# Changing a nanobody against a Hyphomicrobiales winged helix-turn-helix protein

The target is a winged helix-turn-helix domain-containing protein from Hyphomicrobiales, possibly just one domain of it.

Target sequence: MSNPRVAVDLPTNTVRIGEMSVQTTPTVAELIHCLAADAPQPVALDLLIARLAGWRKPMEAVTLRSHITAARKTIGPLGAEIVNIRAKGWYLKVPA

Starting nanobody, numbered sequentially along the chain: QVQLVESGGGLVQAGGSLRLSCAASGAFSSLEVMTWFRQAPGKEREFVAAVNRSGRYTTYLPSVKGRFTISRDNAKNTVYLQMSSLKPEDTAVYYCGGLRRSPYYGSTYYFYWGQGTQVTVSS

Predicted complex (target, then binder):
Amino acid sequence: MSNPRVAVDLPTNTVRIGEMSVQTTPTVAELIHCLAADAPQPVALDLLIARLAGWRKPMEAVTLRSHITAARKTIGPLGAEIVNIRAKGWYLKVPA
Amino acid sequence: QVQLVESGGGLVQAGGSLRLSCAASGAFSSLEVMTWFRQAPGKEREFVAAVNRSGRYTTYLPSVKGRFTISRDNAKNTVYLQMSSLKPEDTAVYYCGGLRRSPYYGSTYYFYWGQGTQVTVSS
Repeated sequence: MSNPRVAVDLPTNTVRIGEMSVQTTPTVAELIHCLAADAPQPVALDLLIARLAGWRKPMEAVTLRSHITAARKTIGPLGAEIVNIRAKGWYLKVPA
Repeated sequence: QVQLVESGGGLVQAGGSLRLSCAASGAFSSLEVMTWFRQAPGKEREFVAAVNRSGRYTTYLPSVKGRFTISRDNAKNTVYLQMSSLKPEDTAVYYCGGLRRSPYYGSTYYFYWGQGTQVTVSS
């Protein structure tokens, strides 16, 4: 089940956590949308790449990790974290 | 080299069900993740569902979670999307996709696409 305190509007690439929001890039918005949908279950690397790659050209694991870094920068001011669980992937953690 | 061919699309009334199939030829076993995407007229393509190689881990677009089920039959080189409680907003061309990891270039990932199958949900 998705966390009701998190909303991602993909047409505007806007992420809302509680009463705060931020616009970001399409890729980062999609990444956060994916993590929010499955939270607190981690999403594995290859599944994130599959979701983000869509129509896009080949993607390297380092590129995905760069998107994770950008996502952390985007939502950190809103009080959220992206937590890595070794061997399982990442999940979105939002403030209580 | 992998070829993906979707089938099972059609016209269905709202509230109805439909099962999409995606047959793979070539190196299906090299596909780490199988996916479904969809594209409605005038909109960007959107992710629908993915399943890993074992079939045990799945992830979904939130608006279809609980209504759609992706599954993978590795013995038949086939991926399915079982759609239920269909709504007019599910109307789109549905594309099967497959993700292959290249062992020669680290974790570089390549994506293969099918031609798509039309799903139309009438009110």

All structures and binding outcomes here are computed predictions, not measurements.

## Y57F

The nanobody's Y57, in CDR2, hydrogen-bonds to the target's D38 and P42 backbone and packs against its L47. With phenylalanine there, the mutant ranks about level with the starting design, which stays. F57 loses the hydrogen bonds and only grazes target Q41 and L47, so the tyrosine hydroxyl seems dispensable.

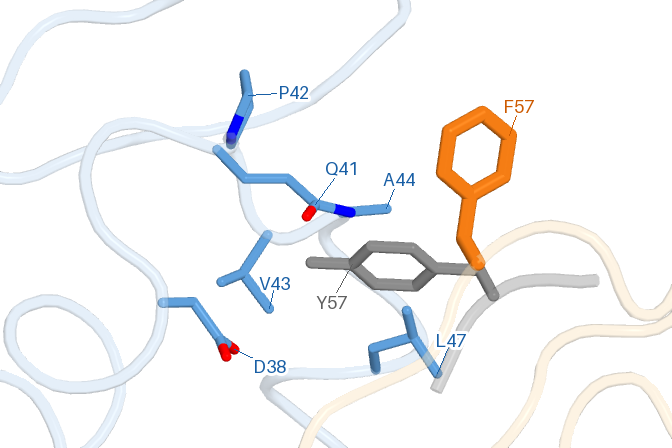
Y57F near target D38, P42 and L47, with the old side chain gray, the new one orange and target residues blue. Each close-up shows one of several predicted models, with close polar atoms joined by dashes; the discussion ignores those that don't recur across predictions.

## Y109S

In CDR3, Y109 rests on target I49 and forms a backbone-to-backbone hydrogen bond with target M59. Swapping in serine is predicted to diminish binding. S109 holds neither contact firmly, and although the nanobody's R101 gains a salt bridge to target D46, it apparently cannot make up for the missing ring.

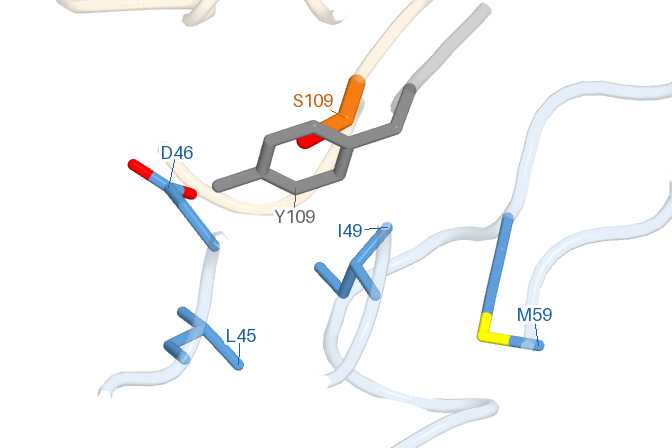
Y109S beside target L45, D46, I49 and M59.

## L99F

L99, also in CDR3, lies against D46, I49 and A50 on a target helix. The phenylalanine mutant underperforms in silico. Of those partners, F99 keeps only A50, which suggests that a flat, rigid ring fits this surface less well than leucine does.

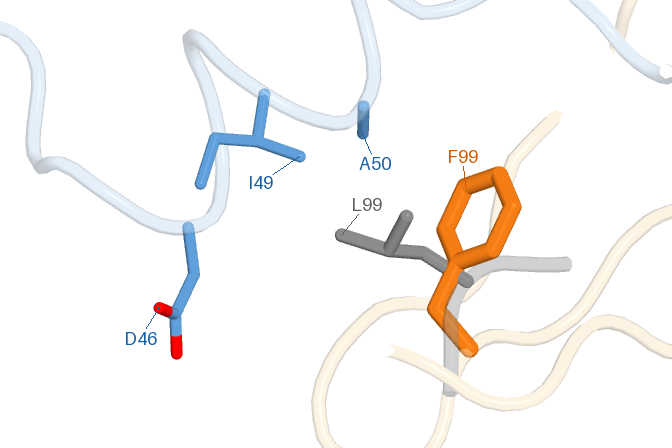
L99F with target D46, I49 and A50.

## F111M

This change puts methionine in place of CDR3's F111, which packs against target A50 and A53. The mutant ranks higher and becomes the best design so far. M111 merely brushes target A50, A53 and G54, while the nanobody's Y109 picks up target L45. A flexible side chain may let the loop settle better, though the contacts alone don't establish that.

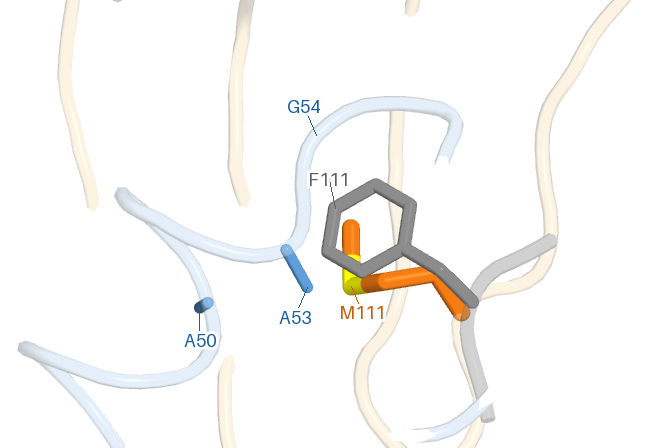
F111M next to target A50, A53 and G54.

## V51Q and S107F

V51 in CDR2 hardly reaches target L47, while S107 in CDR3 makes a backbone-to-backbone hydrogen bond with target A61. Together, the changes rank lower than the best design so far. Q51 stays marginal, and F107 loses the bond and only skims target E60 and A61. The ring may crowd the loop, or glutamine may disturb the nanobody's own packing.

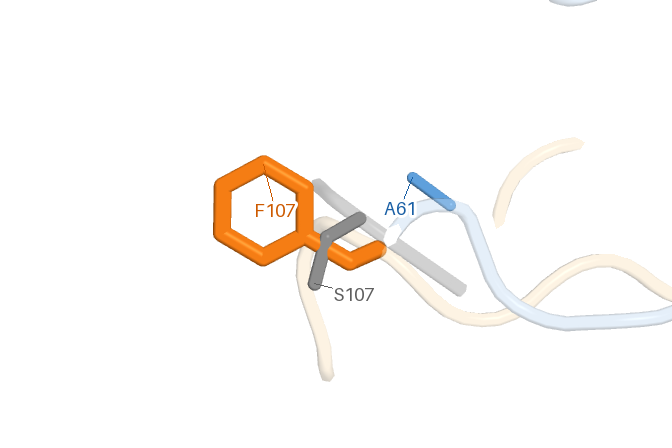
S107F near target A61.

## V33P and T35P

Both changes fall in CDR1, where V33 packs against target D46, L47 and A50, and T35 lightly touches that same A50. The pair is predicted to diminish binding severely. P33 keeps valine's partners and P35 has no stable contact, so the contacts explain little. Proline restricts the backbone and lacks an amide hydrogen, so the prolines may strain the nanobody's fold.

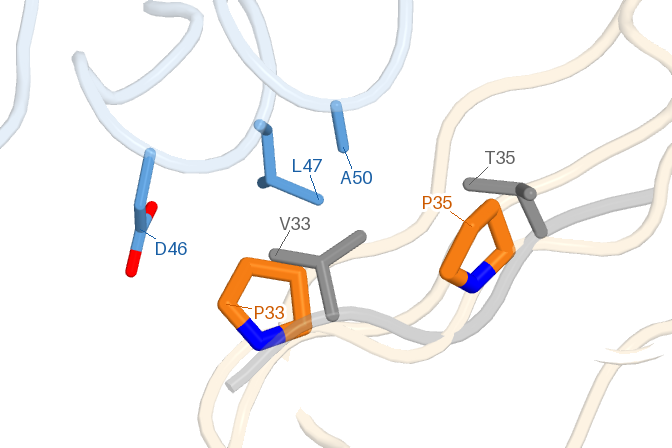
V33P and T35P opposite target D46, L47 and A50.

## A50T and L99I

The nanobody's own A50, in CDR2, grazes target L47, and its L99 sits on target D46, I49 and A50. This mutant ranks far lower, and no reliable bound arrangement emerges. Both new side chains branch right beside the backbone, which could be awkward in a tight space, but neither can be blamed individually.

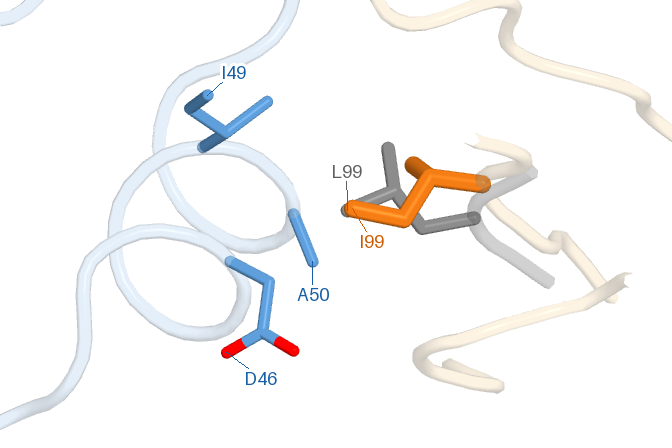
L99I shown with target D46, I49 and A50.

## V33F and T108W

Aromatic rings replace V33, which contacts target D46, L47 and A50, and CDR3's T108, which skims target P58, M59 and E60. The mutant underperforms badly in silico, and the complex cannot be modelled with confidence. Too much bulk against the helix at position 33 is plausible, though the tryptophan could also be responsible.

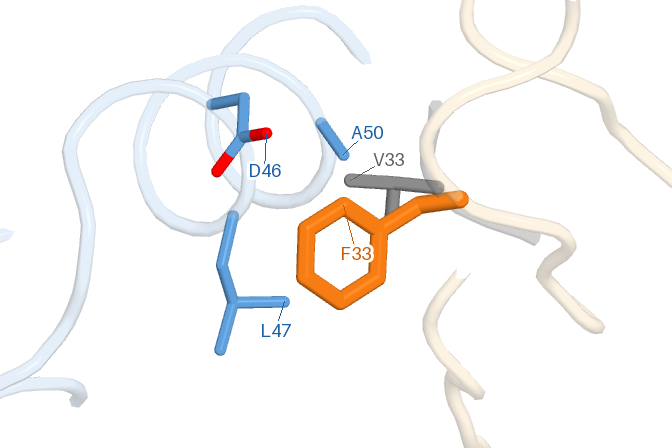
V33F shown with target D46, L47 and A50.

## T108R and Y109T

T108 has only glancing contacts with target P58 through E60, whereas Y109 packs on target L45 and I49 and bonds to the M59 backbone. The double mutant ranks lower. R108 scarcely reaches target E60, and T109 trades tyrosine's contacts for packing on target P58. Given Y109S, losing the ring is the likelier cause.

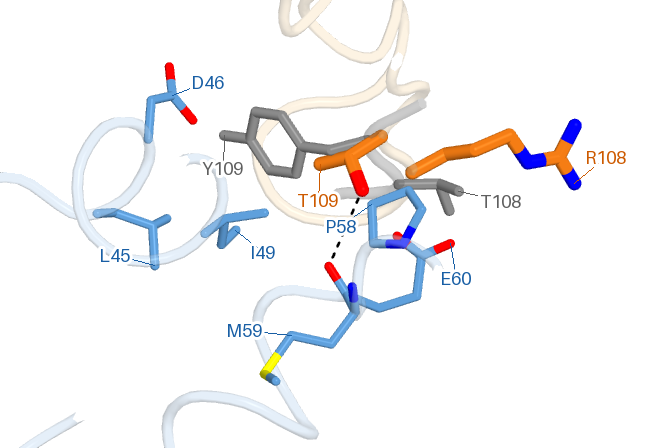
T108R and Y109T among target L45, D46, I49, P58, M59 and E60.

## T108Y

Here T108, at the edge of the target's P58–E60 loop, changes alone. Predicted binding is essentially unchanged, and threonine stays. Y108 both packs against target E60 and hydrogen-bonds to it. Such exposed contacts may add little because water already satisfies the glutamate.

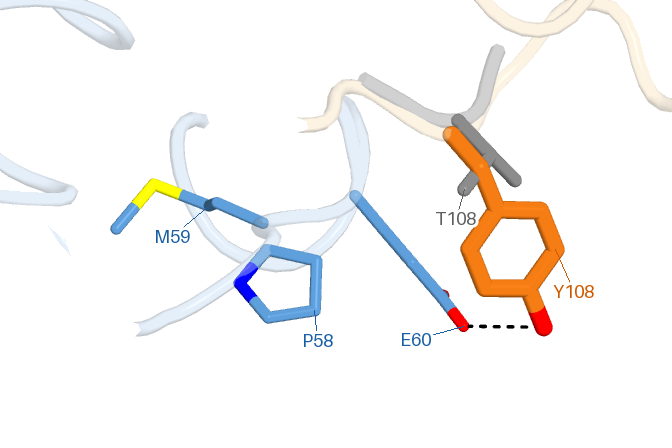
T108Y alongside target P58, M59 and E60.

## V33A and M111F

This mutant trims V33, which lies on target D46, L47 and A50, and restores phenylalanine at M111, which brushes target A50, A53 and G54. It underperforms in silico. A33 is too short to pack firmly, while F111 presses on methionine's neighbors and the nanobody's Y109 loses target L45. Phenylalanine already ranks below methionine here, so the cost of alanine is uncertain.

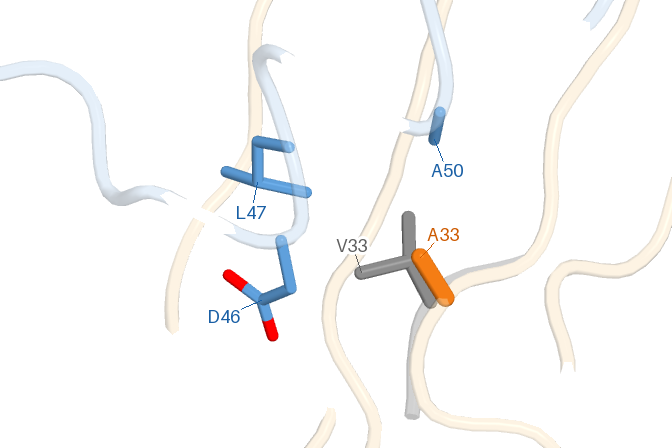
V33A facing target D46, L47 and A50.

## M111Q

Glutamine, similar in length but polar, replaces M111 and its light contacts with target A50, A53 and G54. The ranking hardly moves, so methionine is kept. Q111 packs against target P58 instead. Flexibility may matter more than hydrophobicity at this position.

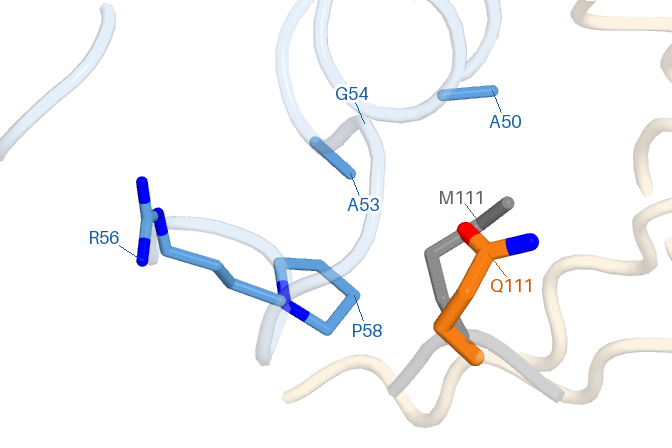
M111Q near target A50, A53, G54, R56 and P58.

## Y104S and S107G

In CDR3, Y104 has no lasting target contact, and S107 bonds to the backbone of target A61. The mutant performs about the same in silico and is not carried forward. S104 stays clear of the target, and G107 only grazes its M59, E60 and A61. The backbone bond appears expendable, so its loss alone probably doesn't explain the V51Q and S107F result.

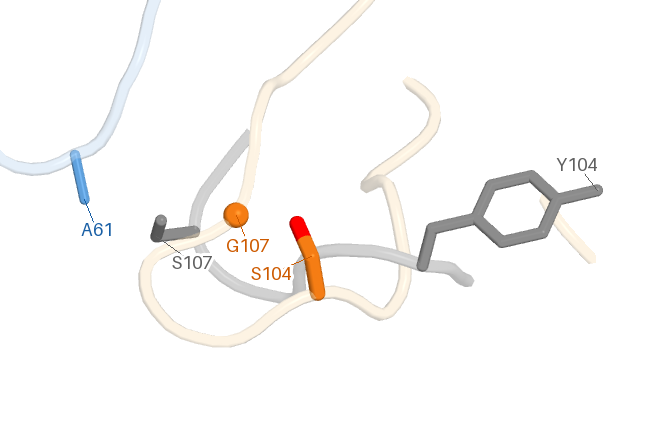
Y104S and S107G, with target A61.

## Y105L and Y109P

CDR3's Y105 just reaches target E60, while Y109 engages target L45, I49 and the M59 backbone. These changes are predicted to diminish binding. L105 makes no consistent contact, and P109 shifts onto target P58 and E60. Proline can neither donate a backbone hydrogen bond nor match tyrosine's reach, making it the stronger suspect.

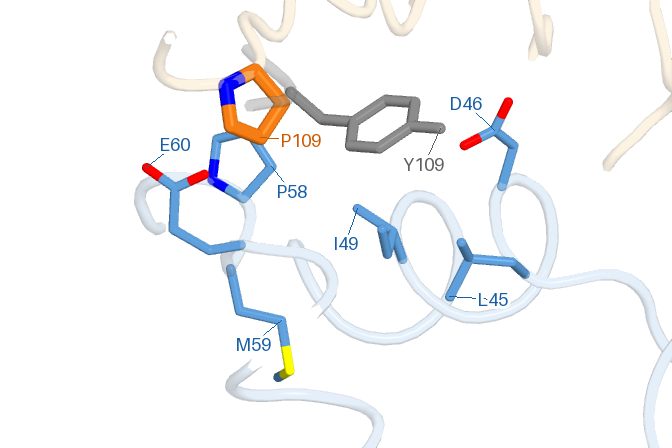
Y109P with target L45, D46, I49, P58, M59 and E60.

## E32I and Y109T

E32 in CDR1 sits close to the like-charged target D46, and Y109 covers target L45 and I49 while bonding to the M59 backbone. The mutant ranks far lower. I32 removes the like-charge pairing and packs on D46. T109 still bonds to the M59 backbone but loses the packing, again pointing to the ring's value, although I32 may add a cost of its own.

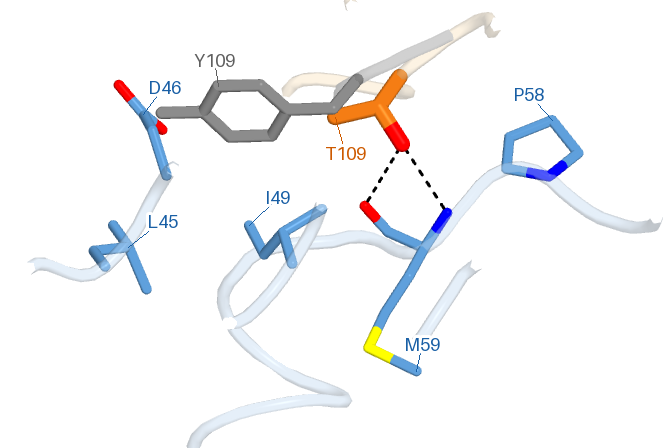
Y109T near target L45, D46, I49, P58 and M59.

## S102D and G106R

Neither S102 nor G106, both in CDR3, has a stable contact with the target. The charged pair outperforms in silico and joins M111 in the best design so far. D102 and R106 make no steady target contacts either, so the interface doesn't explain the gain. An effect on loop shape is possible, from either change or both.

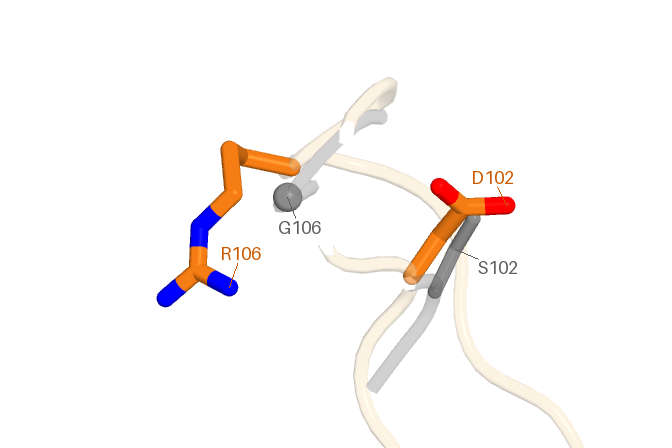
S102D and G106R, with no target residue close enough to draw.

## L99P

In the updated design, L99 packs against target P58 as well as D46, I49 and A50. Proline here is predicted to diminish binding sharply, leaving no dependable model of the complex. It shortens the side chain and constrains the base of CDR3, probably undoing leucine's close fit.

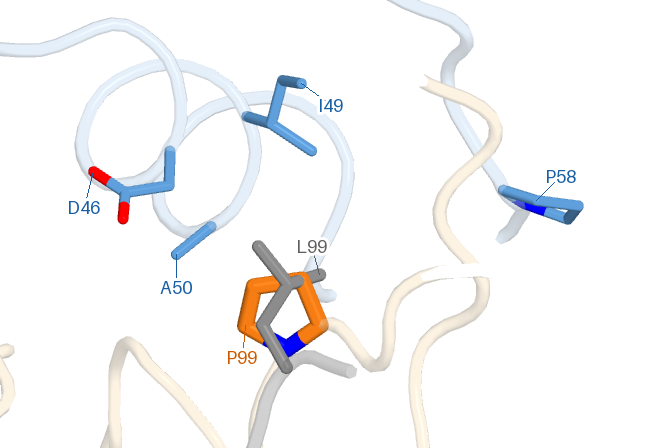
L99P shown with target D46, I49, A50 and P58.

## T59I and S107D

The nanobody's T59, in CDR2, hydrogen-bonds to target D38 and R51, and its S107 bonds to the backbone of target A61 and V62. The combination is predicted to boost binding and becomes the best design so far. I59 exchanges hydrogen bonds for packing on target D38, V43, L47 and R51, which likely suits that partly hydrophobic patch. D107 keeps bonds to A61 and V62 and packs against both, and against target E60 despite their like charges. The nanobody's Y109 also gains a hydrogen bond to target D46. Neither change is tested alone, so the credit cannot be divided.

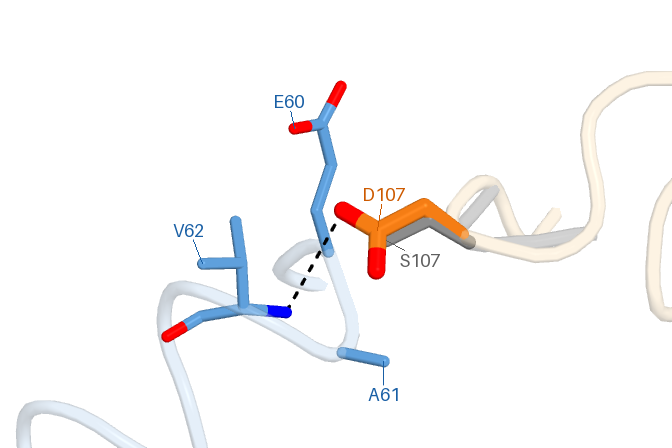
S107D beside target E60, A61 and V62.

## N52G and Y109L

N52 in CDR2 grazes target L47, while Y109 now hydrogen-bonds to target D46 and packs on it, I49 and P58. This mutant underperforms by a wide margin in silico. L109 keeps I49 and P58 but loses D46, and the nanobody's D107 lets go of target A61. Hydrophobic bulk alone may not replace tyrosine, though G52 could also loosen CDR2.

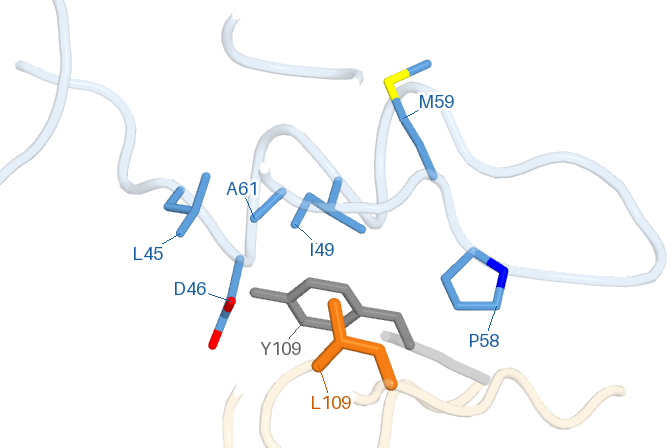
Y109L among target L45, D46, I49, P58, M59 and A61.

## The final design and what the target wants

The best design overall carries T59I, S102D, G106R, S107D and F111M. It ranks far higher than the start, with a confidently predicted interface.

Final sequence: QVQLVESGGGLVQAGGSLRLSCAASGAFSSLEVMTWFRQAPGKEREFVAAVNRSGRYTIYLPSVKGRFTISRDNAKNTVYLQMSSLKPEDTAVYYCGGLRRDPYYRDTYYMYWGQGTQVTVSS

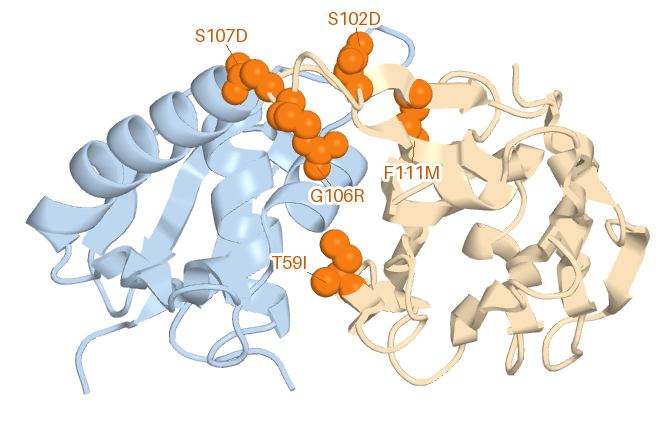
The final complex, with the target pale blue, the nanobody pale orange and the changed side chains as orange spheres.

The predictions favor a binder that covers the target's D46–A50 helix face with compact aliphatic side chains, here V33 and L99. They also favor tyrosine at 109, whose ring spans target I49 and P58 while its hydroxyl can reach D46. Every mutant that replaces it ranks lower.

Around that center, binder position 111 does better with flexible methionine or glutamine than with phenylalanine. I59 on the target's V43 and L47 patch is favored together with D107 against its A61 and V62, and D102 and R106 are likewise favored as a pair. In the final model, binder R101 forms a salt bridge with target D46. The untested framework adds contacts through R45, Y95 and W113 on target W55, F47 on target R51, and P62 and K65 around target A37.

The predictions argue against phenylalanine or proline at binder position 99 and, less certainly because the changes come in pairs, against prolines in CDR1 or a different size at 33. Hydrogen bonds from positions 57 and 108 make little predicted difference, so a close fit on the helix appears to matter more than extra polar contacts at the rim.